Target, a nicotinamide-nucleotide amidohydrolase family protein from Actinomycetes (possibly one domain of it): MTTDPAAGAAPVTSPAAGLVSSLRERRLTIATAESLTAGLISAAIADVPGASAVLRGGLSAYATEVKRECLSISAELIERHGVISPECAEAMAYQSRVVFGADLAISATGVAGPDQQEGQPVGTVFIAVATAADLQTSRLDLSGSRRAIRLGTVEAALSLAHSVVAAMGKAAGGHSSVPSGDG

Starting nanobody: EVQLVESGGGLVQPGGSLRLSCAASGFTKFYNYPIGWVRRAPGKGEELVARIIPLVGETSYADSVKGRFTISADISKNTAYLQMNSLRVEDTAVYYCARSDILDADSVEDFDYWGQGTLVTVSS

Backbone model:
Amino acid sequence: MTTDPAAGAAPVTSPAAGLVSSLRERRLTIATAESLTAGLISAAIADVPGASAVLRGGLSAYATEVKRECLSISAELIERHGVISPECAEAMAYQSRVVFGADLAISATGVAGPDQQEGQPVGTVFIAVATAADLQTSRLDLSGSRRAIRLGTVEAALSLAHSVVAAMGKAAGGHSSVPSGDG
Amino acid sequence: EVQLVESGGGLVQPGGSLRLSCAASGFTKFYNYPIGWVRRAPGKGEELVARIIPLVGETSYADSVKGRFTISADISKNTAYLQMNSLRVEDTAVYYCARSDILDADSVEDFDYWGQGTLVTVSS
Repeated sequence: MTTDPAAGAAPVTSPAAGLVSSLRERRLTIATAESLTAGLISAAIADVPGASAVLRGGLSAYATEVKRECLSISAELIERHGVISPECAEAMAYQSRVVFGADLAISATGVAGPDQQEGQPVGTVFIAVATAADLQTSRLDLSGSRRAIRLGTVEAALSLAHSVVAAMGKAAGGHSSVPSGDG
Repeated sequence: EVQLVESGGGLVQPGGSLRLSCAASGFTKFYNYPIGWVRRAPGKGEELVARIIPLVGETSYADSVKGRFTISADISKNTAYLQMNSLRVEDTAVYYCARSDILDADSVEDFDYWGQGTLVTVSS
């Protein structure tokens, strides 16, 4: 399976290669927090020559208590939303960025199968990317074997991160001034 | 269409307590970005008193209020709170709820949306 990360981008045979190239060009770093993929996203990045300049590290937050203990995700969030949720993916990405001191972080949580989890069908996956300014989240509805779902997650997560990196250099640094709220 | 509405201000004696509320509406994801309290006292500039990122529960406080004030949020109600204990005359100010579009916001200039303010008066 091949992917085309963006129109007009240099030819790449791997989503990870495009991401690493973009990160190096902009002198940005990245970290991961992975549940169902259990390190596959980090490994895909590490496979690219030059990854040592951009990959800060990652955490395989596979068990629920590891999300709480190592990523400081609150018990209330997990009780309210579960670990198969956009909120959990967002918190994982936010905290991974902080823990590893990176400019970006990718997270993934979801149901690889063969059984459903938290009432969510097999193939339900949430991925998120955190920066200093923003959190972006995507829901995936993947099909196939446990392996296919985990690998499809890796591809989608790397693609999301690449699109976020492309957008980071386009925004003006300043935001609009504080609204005139003097009352 | 975004709106922040403060309530809970009033007159209180030194050493007393008040709880301010900020009801937020119109935000797509209330929980993802900092919400905080800025106060404006007579003769003084603006001071970011406290802020919280509701998603992760991360808080910070001005040195002037540490140990006395507690910020919290209820995501299900899109509401932030400021519990103010051991109030002092110098805490007298108009308190504004504010929200940022910047995840790492830590100063008054980083806040984009503002409420109308609620007056807190601390006097004997």

The site joined a helical surface of the target, including Glu87, Glu90, Ala91, Tyr94, Gln95 and Arg97, to a loop running from Ala132 through Asp134 into a strand at Leu135. In the starting model, the nanobody's CDR1 faced the acidic residues, CDR2 lay over Ala91 and Tyr94, and CDR3 reached the loop and Arg97. Residues are numbered sequentially along each chain, without an antibody numbering scheme. All structures and outcomes here were computed, and none was measured.

The first step, Asp104→Trp in CDR3, ranked far below the starting nanobody, which remained the working design. The aspartate had formed a salt bridge with target Arg97 and lain against Ala132, sharing a backbone hydrogen bond with it. With tryptophan, the nanobody could not be placed reliably. Lost charge pairing and added bulk were both plausible causes.

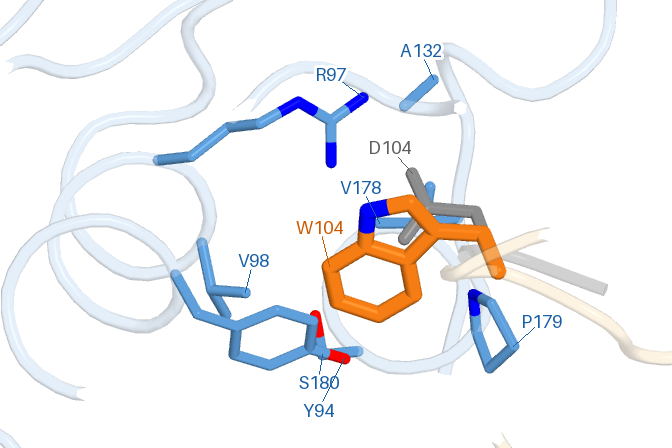
Asp104→Trp near target Arg97 and Ala132, with the old side chain in gray, the new one in orange and target residues in blue. The close-ups each come from a single predicted structure, whose polar contacts are dashed; the text goes by what most predictions agree on, which may be fewer bonds.

Next door, Leu103→Trp also scored far lower and was discarded. The leucine had nestled among target Tyr94, Ala133 and Leu135, whereas the variant had no dependable binding geometry. Both side chains are hydrophobic, so the likely difficulty was fitting a broad, rigid indole into a space that suited leucine.

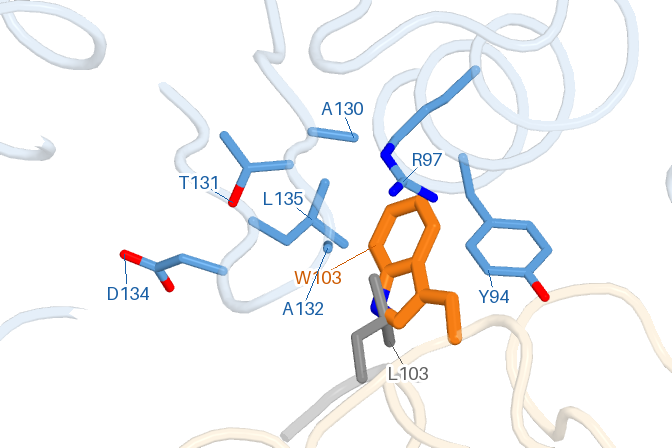
Leu103→Trp among target Tyr94, Ala132, Asp134 and Leu135.

The pair Leu55→Ser + Ile102→Asn ranked far lower. Leu55 in CDR2 had covered target Glu90 and Ala91, and Ile102 in CDR3 had touched His175. No trustworthy complex emerged with the two polar replacements. Removing hydrophobic surface probably hurt, although the cost could not be divided between the positions.

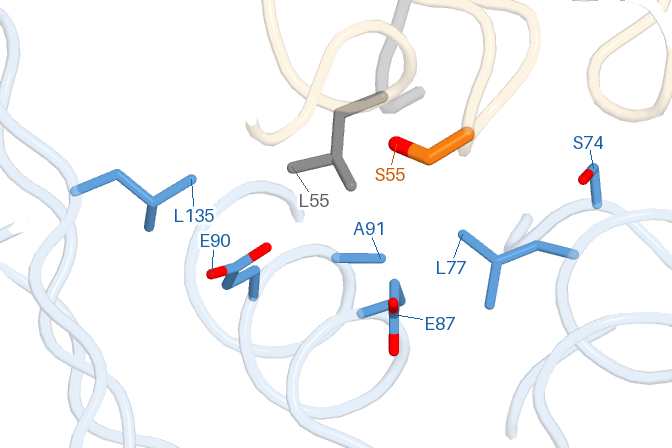
Leu55→Ser beside target Leu77, Glu87, Glu90 and Ala91.

Asp106→Tyr in CDR3 scored above the working design and took its place. Neither residue kept a steady contact with the target, but the binder's Ile102 now rested on target Ala133. An indirect effect on the loop's shape was possible, as was a benefit from carrying less negative charge toward an acidic site. Direct contacts did not explain the gain.

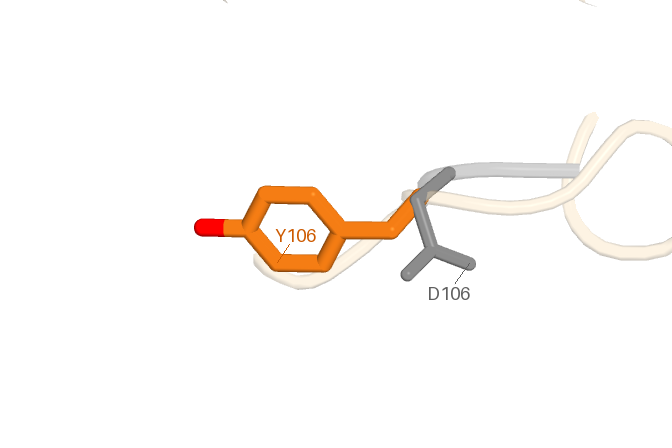
Asp106→Tyr, with no target residue close enough to be drawn.

With Tyr31→Phe in CDR1, predicted affinity was essentially unchanged, and tyrosine stayed. It had leaned on target Glu87 and hydrogen-bonded to Glu90; phenylalanine, which lacks the hydroxyl, held neither contact. The nanobody shifted, and its Asn32 left target Leu135 and gained a hydrogen bond to Glu90. That new bond may have offset the losses.

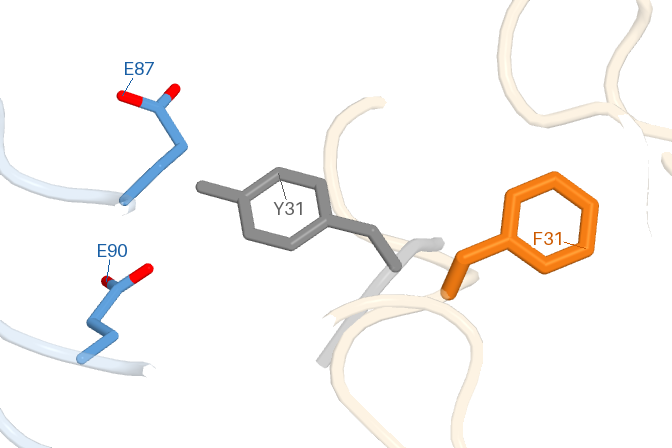
Tyr31→Phe beside target Glu87 and Glu90.

Asn32→Lys ranked higher and was carried forward. Lysine preserved the contact with target Leu135, added a hydrogen bond to its backbone and formed a salt bridge with Asp134. A long, flexible side chain with a positive tip seemed well suited to a spot where a hydrophobic residue adjoined an acid. The gain came even though the binder's Lys29 lost its salt bridge to Glu90 in this model.

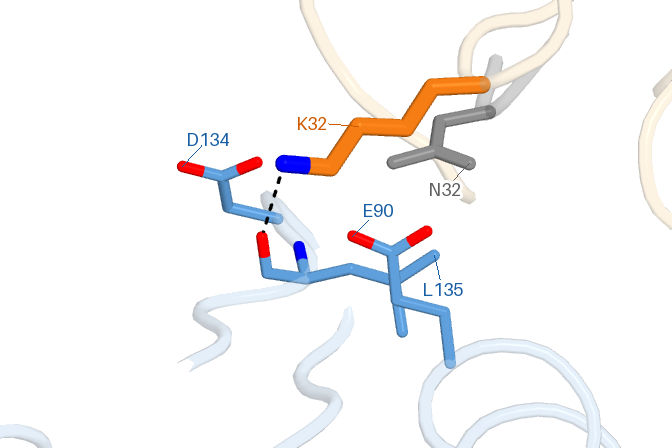
Asn32→Lys with target Glu90, Asp134 and Leu135.

After Glu58→Asp + Ser100→Ala, predicted affinity was higher again, and both replacements entered the working design. Asp58 in CDR2 lay against target Tyr94 and hydrogen-bonded to it, just as the glutamate had. Position 100 in CDR3 had no lasting target contact in either form. A shorter acid might sacrifice less freedom on binding, or alanine might suit the loop, but the contacts offered no explanation and neither replacement could be credited alone.

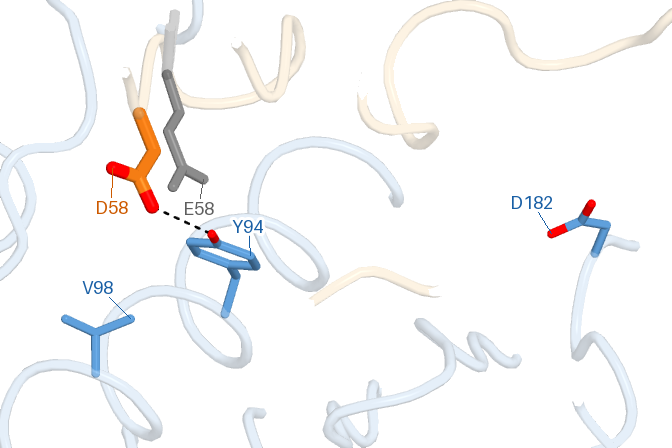
Glu58→Asp near target Tyr94, Val98 and Asp182.

Leu55→Ile scored below the working design. Leucine by now touched target Leu77, Glu87, Glu90 and Ala91, while isoleucine reached only Leu77 and Glu87. The two are isomers, but isoleucine branches closer to the backbone. That difference in shape apparently left part of the helical surface uncovered, so leucine was kept.

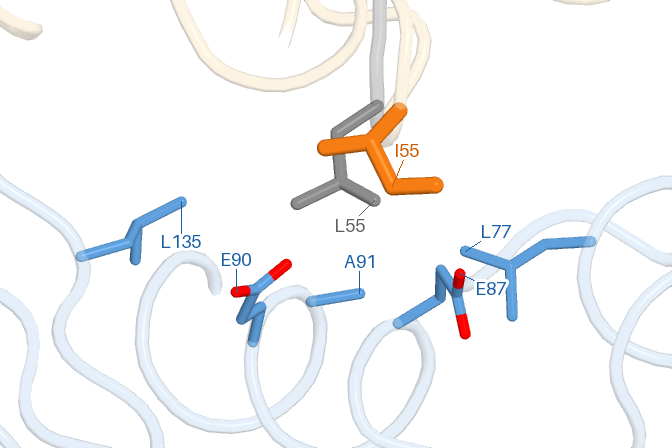
Leu55→Ile against target Leu77, Glu87, Glu90 and Ala91.

The reversion Lys32→Asn ranked lower and was dropped. In the working design, lysine paired with both Asp134 and Asp182 of the target and hydrogen-bonded to the Leu135 backbone. Asparagine merely lay against Leu135, and the binder's Tyr31 also lost its hold on Glu90. The comparison had now favored lysine in both directions, supporting the idea that its charge and reach mattered.

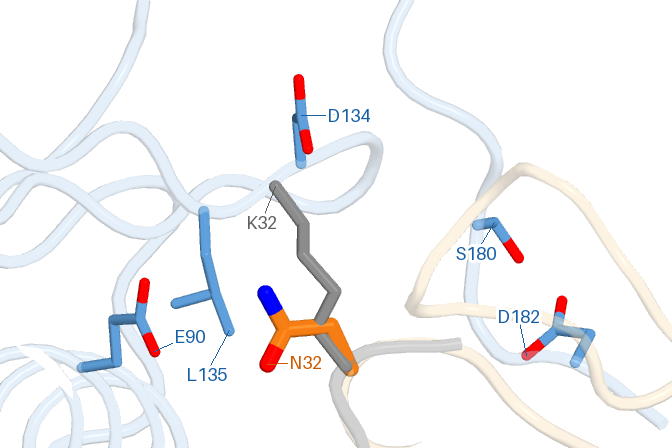
Lys32→Asn near target Asp134, Leu135 and Asp182.

For Leu55→Trp, predicted affinity was far lower. Tryptophan still touched target Leu77, Glu90 and Ala91, and exchanged Glu87 for Leu135, but the nanobody moved. Its Tyr31 came away from Glu90, and its Lys32 switched from Asp134 to Glu90. The large ring seemingly found room only by disturbing CDR1, showing how a residue can be well packed while the interface around it suffers.

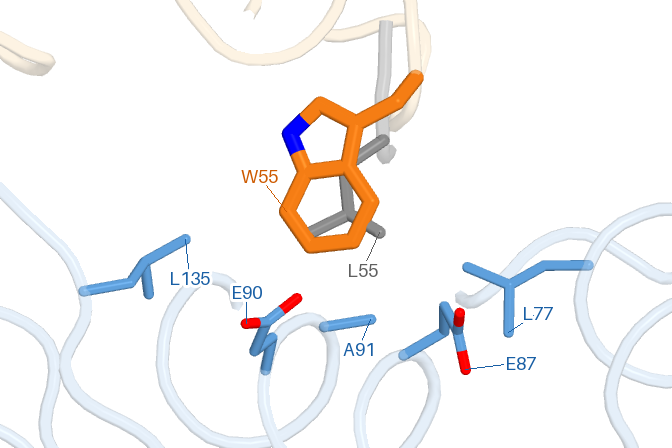
Leu55→Trp with target Leu77, Glu90, Ala91 and Leu135.

Asp101→Gly in CDR3 scored about level with the working design and was not adopted. Both residues only grazed target Ala133. Removing the side chain and its charge made little difference, which suggested that this position contributed little and that shedding an acid was not helpful everywhere.

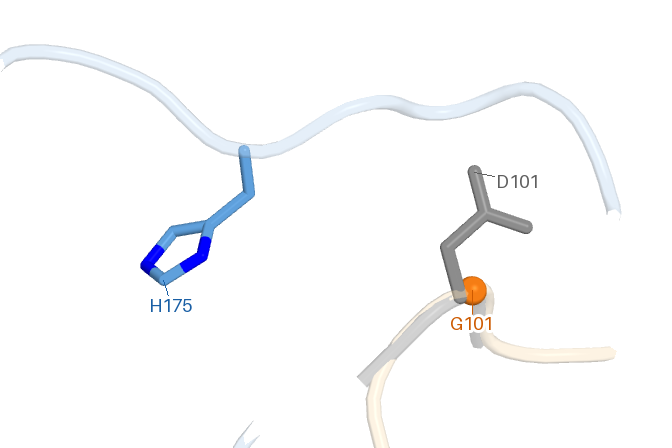
Asp101→Gly, with target His175 drawn nearby.

Asp104→Phe ranked far below the working design. The aspartate had still been holding target Arg97 and Ala132, and with phenylalanine the model settled on no convincing placement. This ring is smaller than tryptophan's but equally unable to form a salt bridge. Aromatic rings can stack against arginine, yet there was no sign of that substituting for the charge pair here.

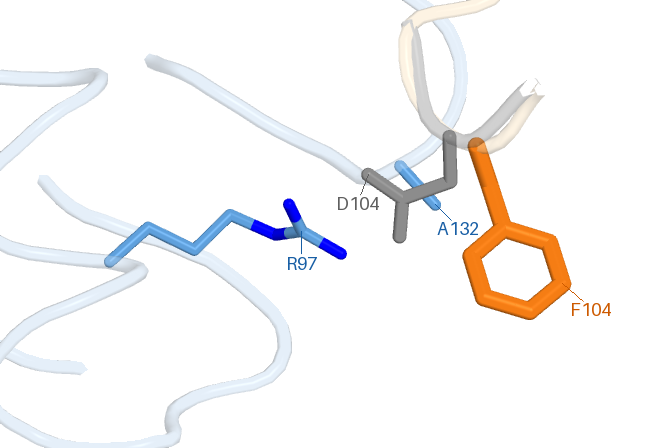
Asp104→Phe, laid onto the earlier design's pose, beside target Arg97 and Ala132.

Glu109→Asp left the ranking about where it was, and glutamate was retained. Neither version of this CDR3 residue engaged the target consistently. Shortening a side chain outside the contact surface, while keeping its charge, presumably altered little that mattered.

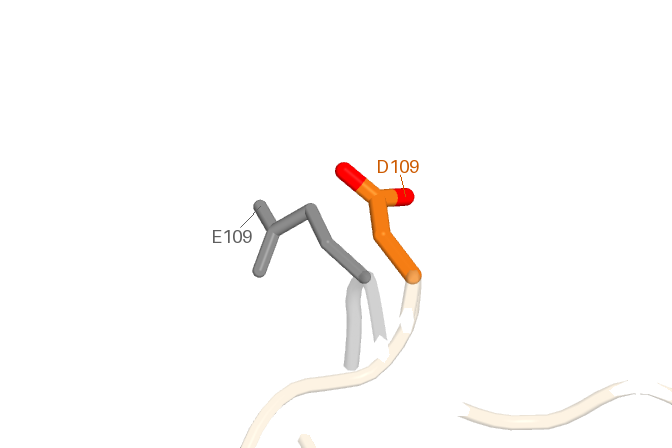
Glu109→Asp, with no target residue near enough to appear.

Together, Lys29→Tyr + Tyr31→Lys scored lower. In the working design, Lys29 had salt bridges to target Glu90 and Asp182, while Tyr31 lay across Glu87 and Glu90 and hydrogen-bonded to the latter. After the swap, Tyr29 found no steady partner, although Lys31 paired with Glu87. The nanobody also shifted, separating its Leu55 from target Ala91 and its Val56 from Gln95. Net charge was unchanged, so the placement of these side chains appeared to matter, and the original order stayed.

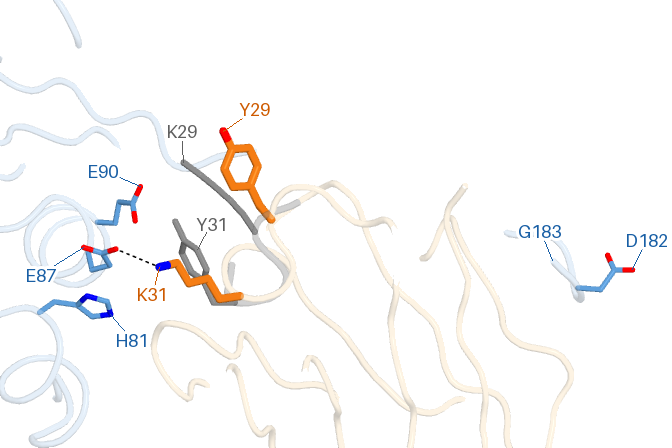
Lys29→Tyr + Tyr31→Lys near target Glu87, Glu90 and Asp182.

Arg51→Ile in CDR2 lowered predicted affinity and was set aside. Arginine had only brushed target Tyr94, and isoleucine made no stable target contact. More tellingly, the binder's Asp58 lost both its hydrogen bond and its packing with Tyr94. Arg51 may therefore have served as a support, holding the nearby acid in a useful position.

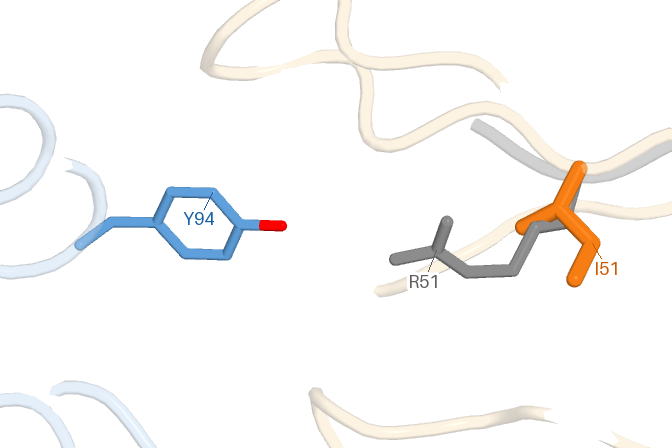
Arg51→Ile beside target Tyr94.

Val56→Tyr scored far below the working design. Valine had fitted against target Ala91, Tyr94 and Gln95; tyrosine gave up Gln95 and extended to Glu90 and Leu135 as the nanobody moved. Once more, binder Tyr31 lost Glu90 and Lys32 traded Asp134 for Glu90. The resemblance to Leu55→Trp suggested that an aromatic ring at either CDR2 position pushed CDR1 out of register.

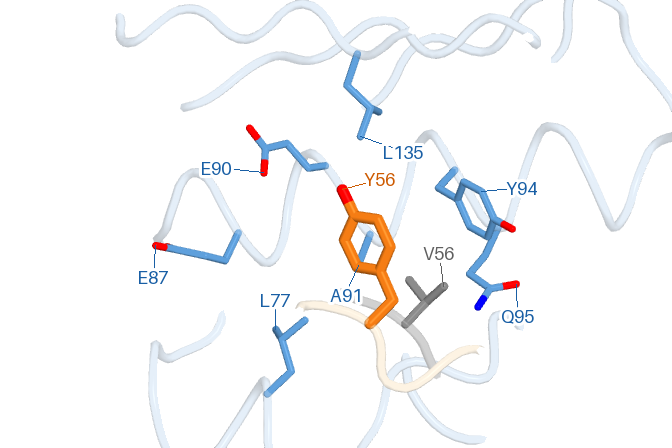
Val56→Tyr among target Glu90, Ala91, Tyr94, Gln95 and Leu135.

The combination Asp58→Glu + Ile102→Pro ranked lower, and neither replacement was kept. Glu58 retained the hydrogen bond to target Tyr94 but no longer packed against it. Where Ile102 had rested on target Ala133, proline only skimmed Ala132 and Ala133, and neighboring Leu103 lost its packing and backbone hydrogen bond with Ala133. Proline restricts backbone geometry and may have bent CDR3 away from the target loop, though its effect was not separated from that at position 58.

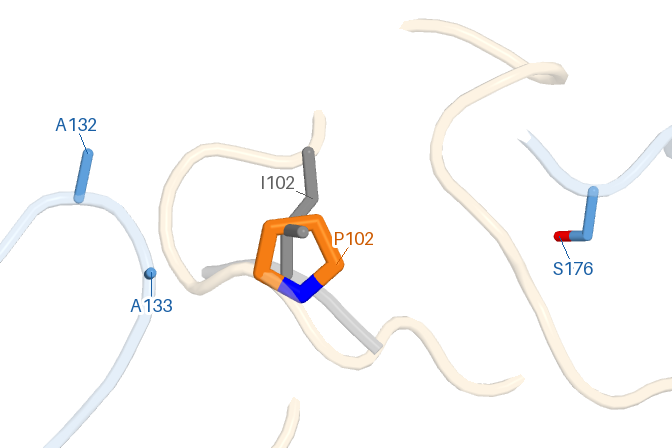
Ile102→Pro near target Ala132, Ala133 and Ser176.

Asp104→Trp, now made on the current working design, again ranked far lower. In place of the aspartate's salt bridge to target Arg97 and backbone bond to Ala132, there was no reliably modelled complex. The gains made elsewhere had not made this replacement tolerable.

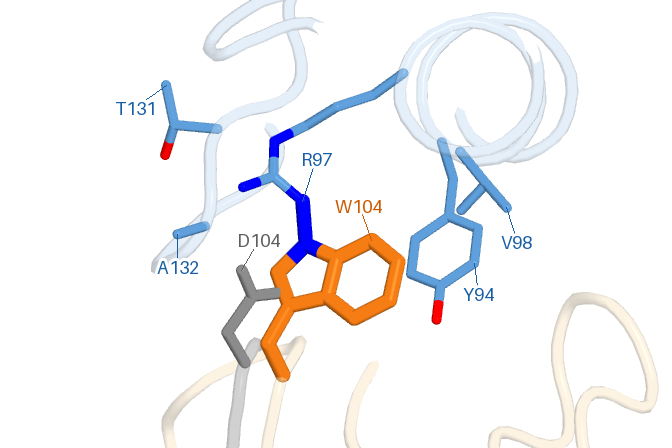
Asp104→Trp with target Tyr94, Arg97, Thr131 and Ala132.

The best design overall carried Asn32→Lys + Glu58→Asp + Ser100→Ala + Asp106→Tyr. It ranked far higher than the starting nanobody, and its interface was predicted with moderate confidence.

Final nanobody: EVQLVESGGGLVQPGGSLRLSCAASGFTKFYKYPIGWVRRAPGKGEELVARIIPLVGDTSYADSVKGRFTISADISKNTAYLQMNSLRVEDTAVYYCARADILDAYSVEDFDYWGQGTLVTVSS

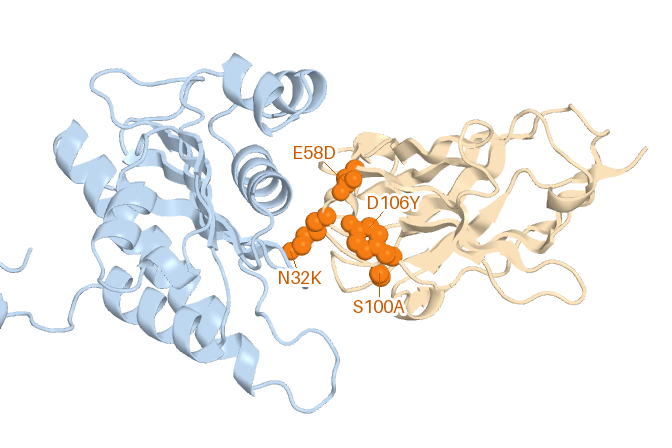
The whole final complex, with the target in pale blue, the nanobody in pale orange and the side chains that differ from the start as orange spheres.

Against this target, the predictions favored a CDR1 that answered the acidic surface with well-placed charges and hydrogen bond donors. Lys32 had the clearest support, reaching target Asp134, Asp182 and the Leu135 backbone. Lys29 and Tyr31 did better in that order than swapped, although phenylalanine at 31 was tolerated before Lys32 was introduced. In CDR2, the preference was for the compact aliphatic side chains of Leu55 and Val56 on the helical surface, with Ile53 and an acid at 58 against target Tyr94 and Arg51 apparently in support.

In CDR3, the models favored Leu103 between target Tyr94 and Leu135, Asp104 opposite Arg97, and a backbone able to hydrogen-bond to Ala132 and Ala133. Tyrosine was preferred to aspartate at 106 for unclear reasons, while positions 101 and 109 accepted the replacements tried. The predictions argued most strongly against aromatic bulk at 55, 56, 103 and 104, and also against isoleucine at 51 or 55. Serine at 55 and asparagine or proline at 102 were suspect too, though each was seen only as part of a pair.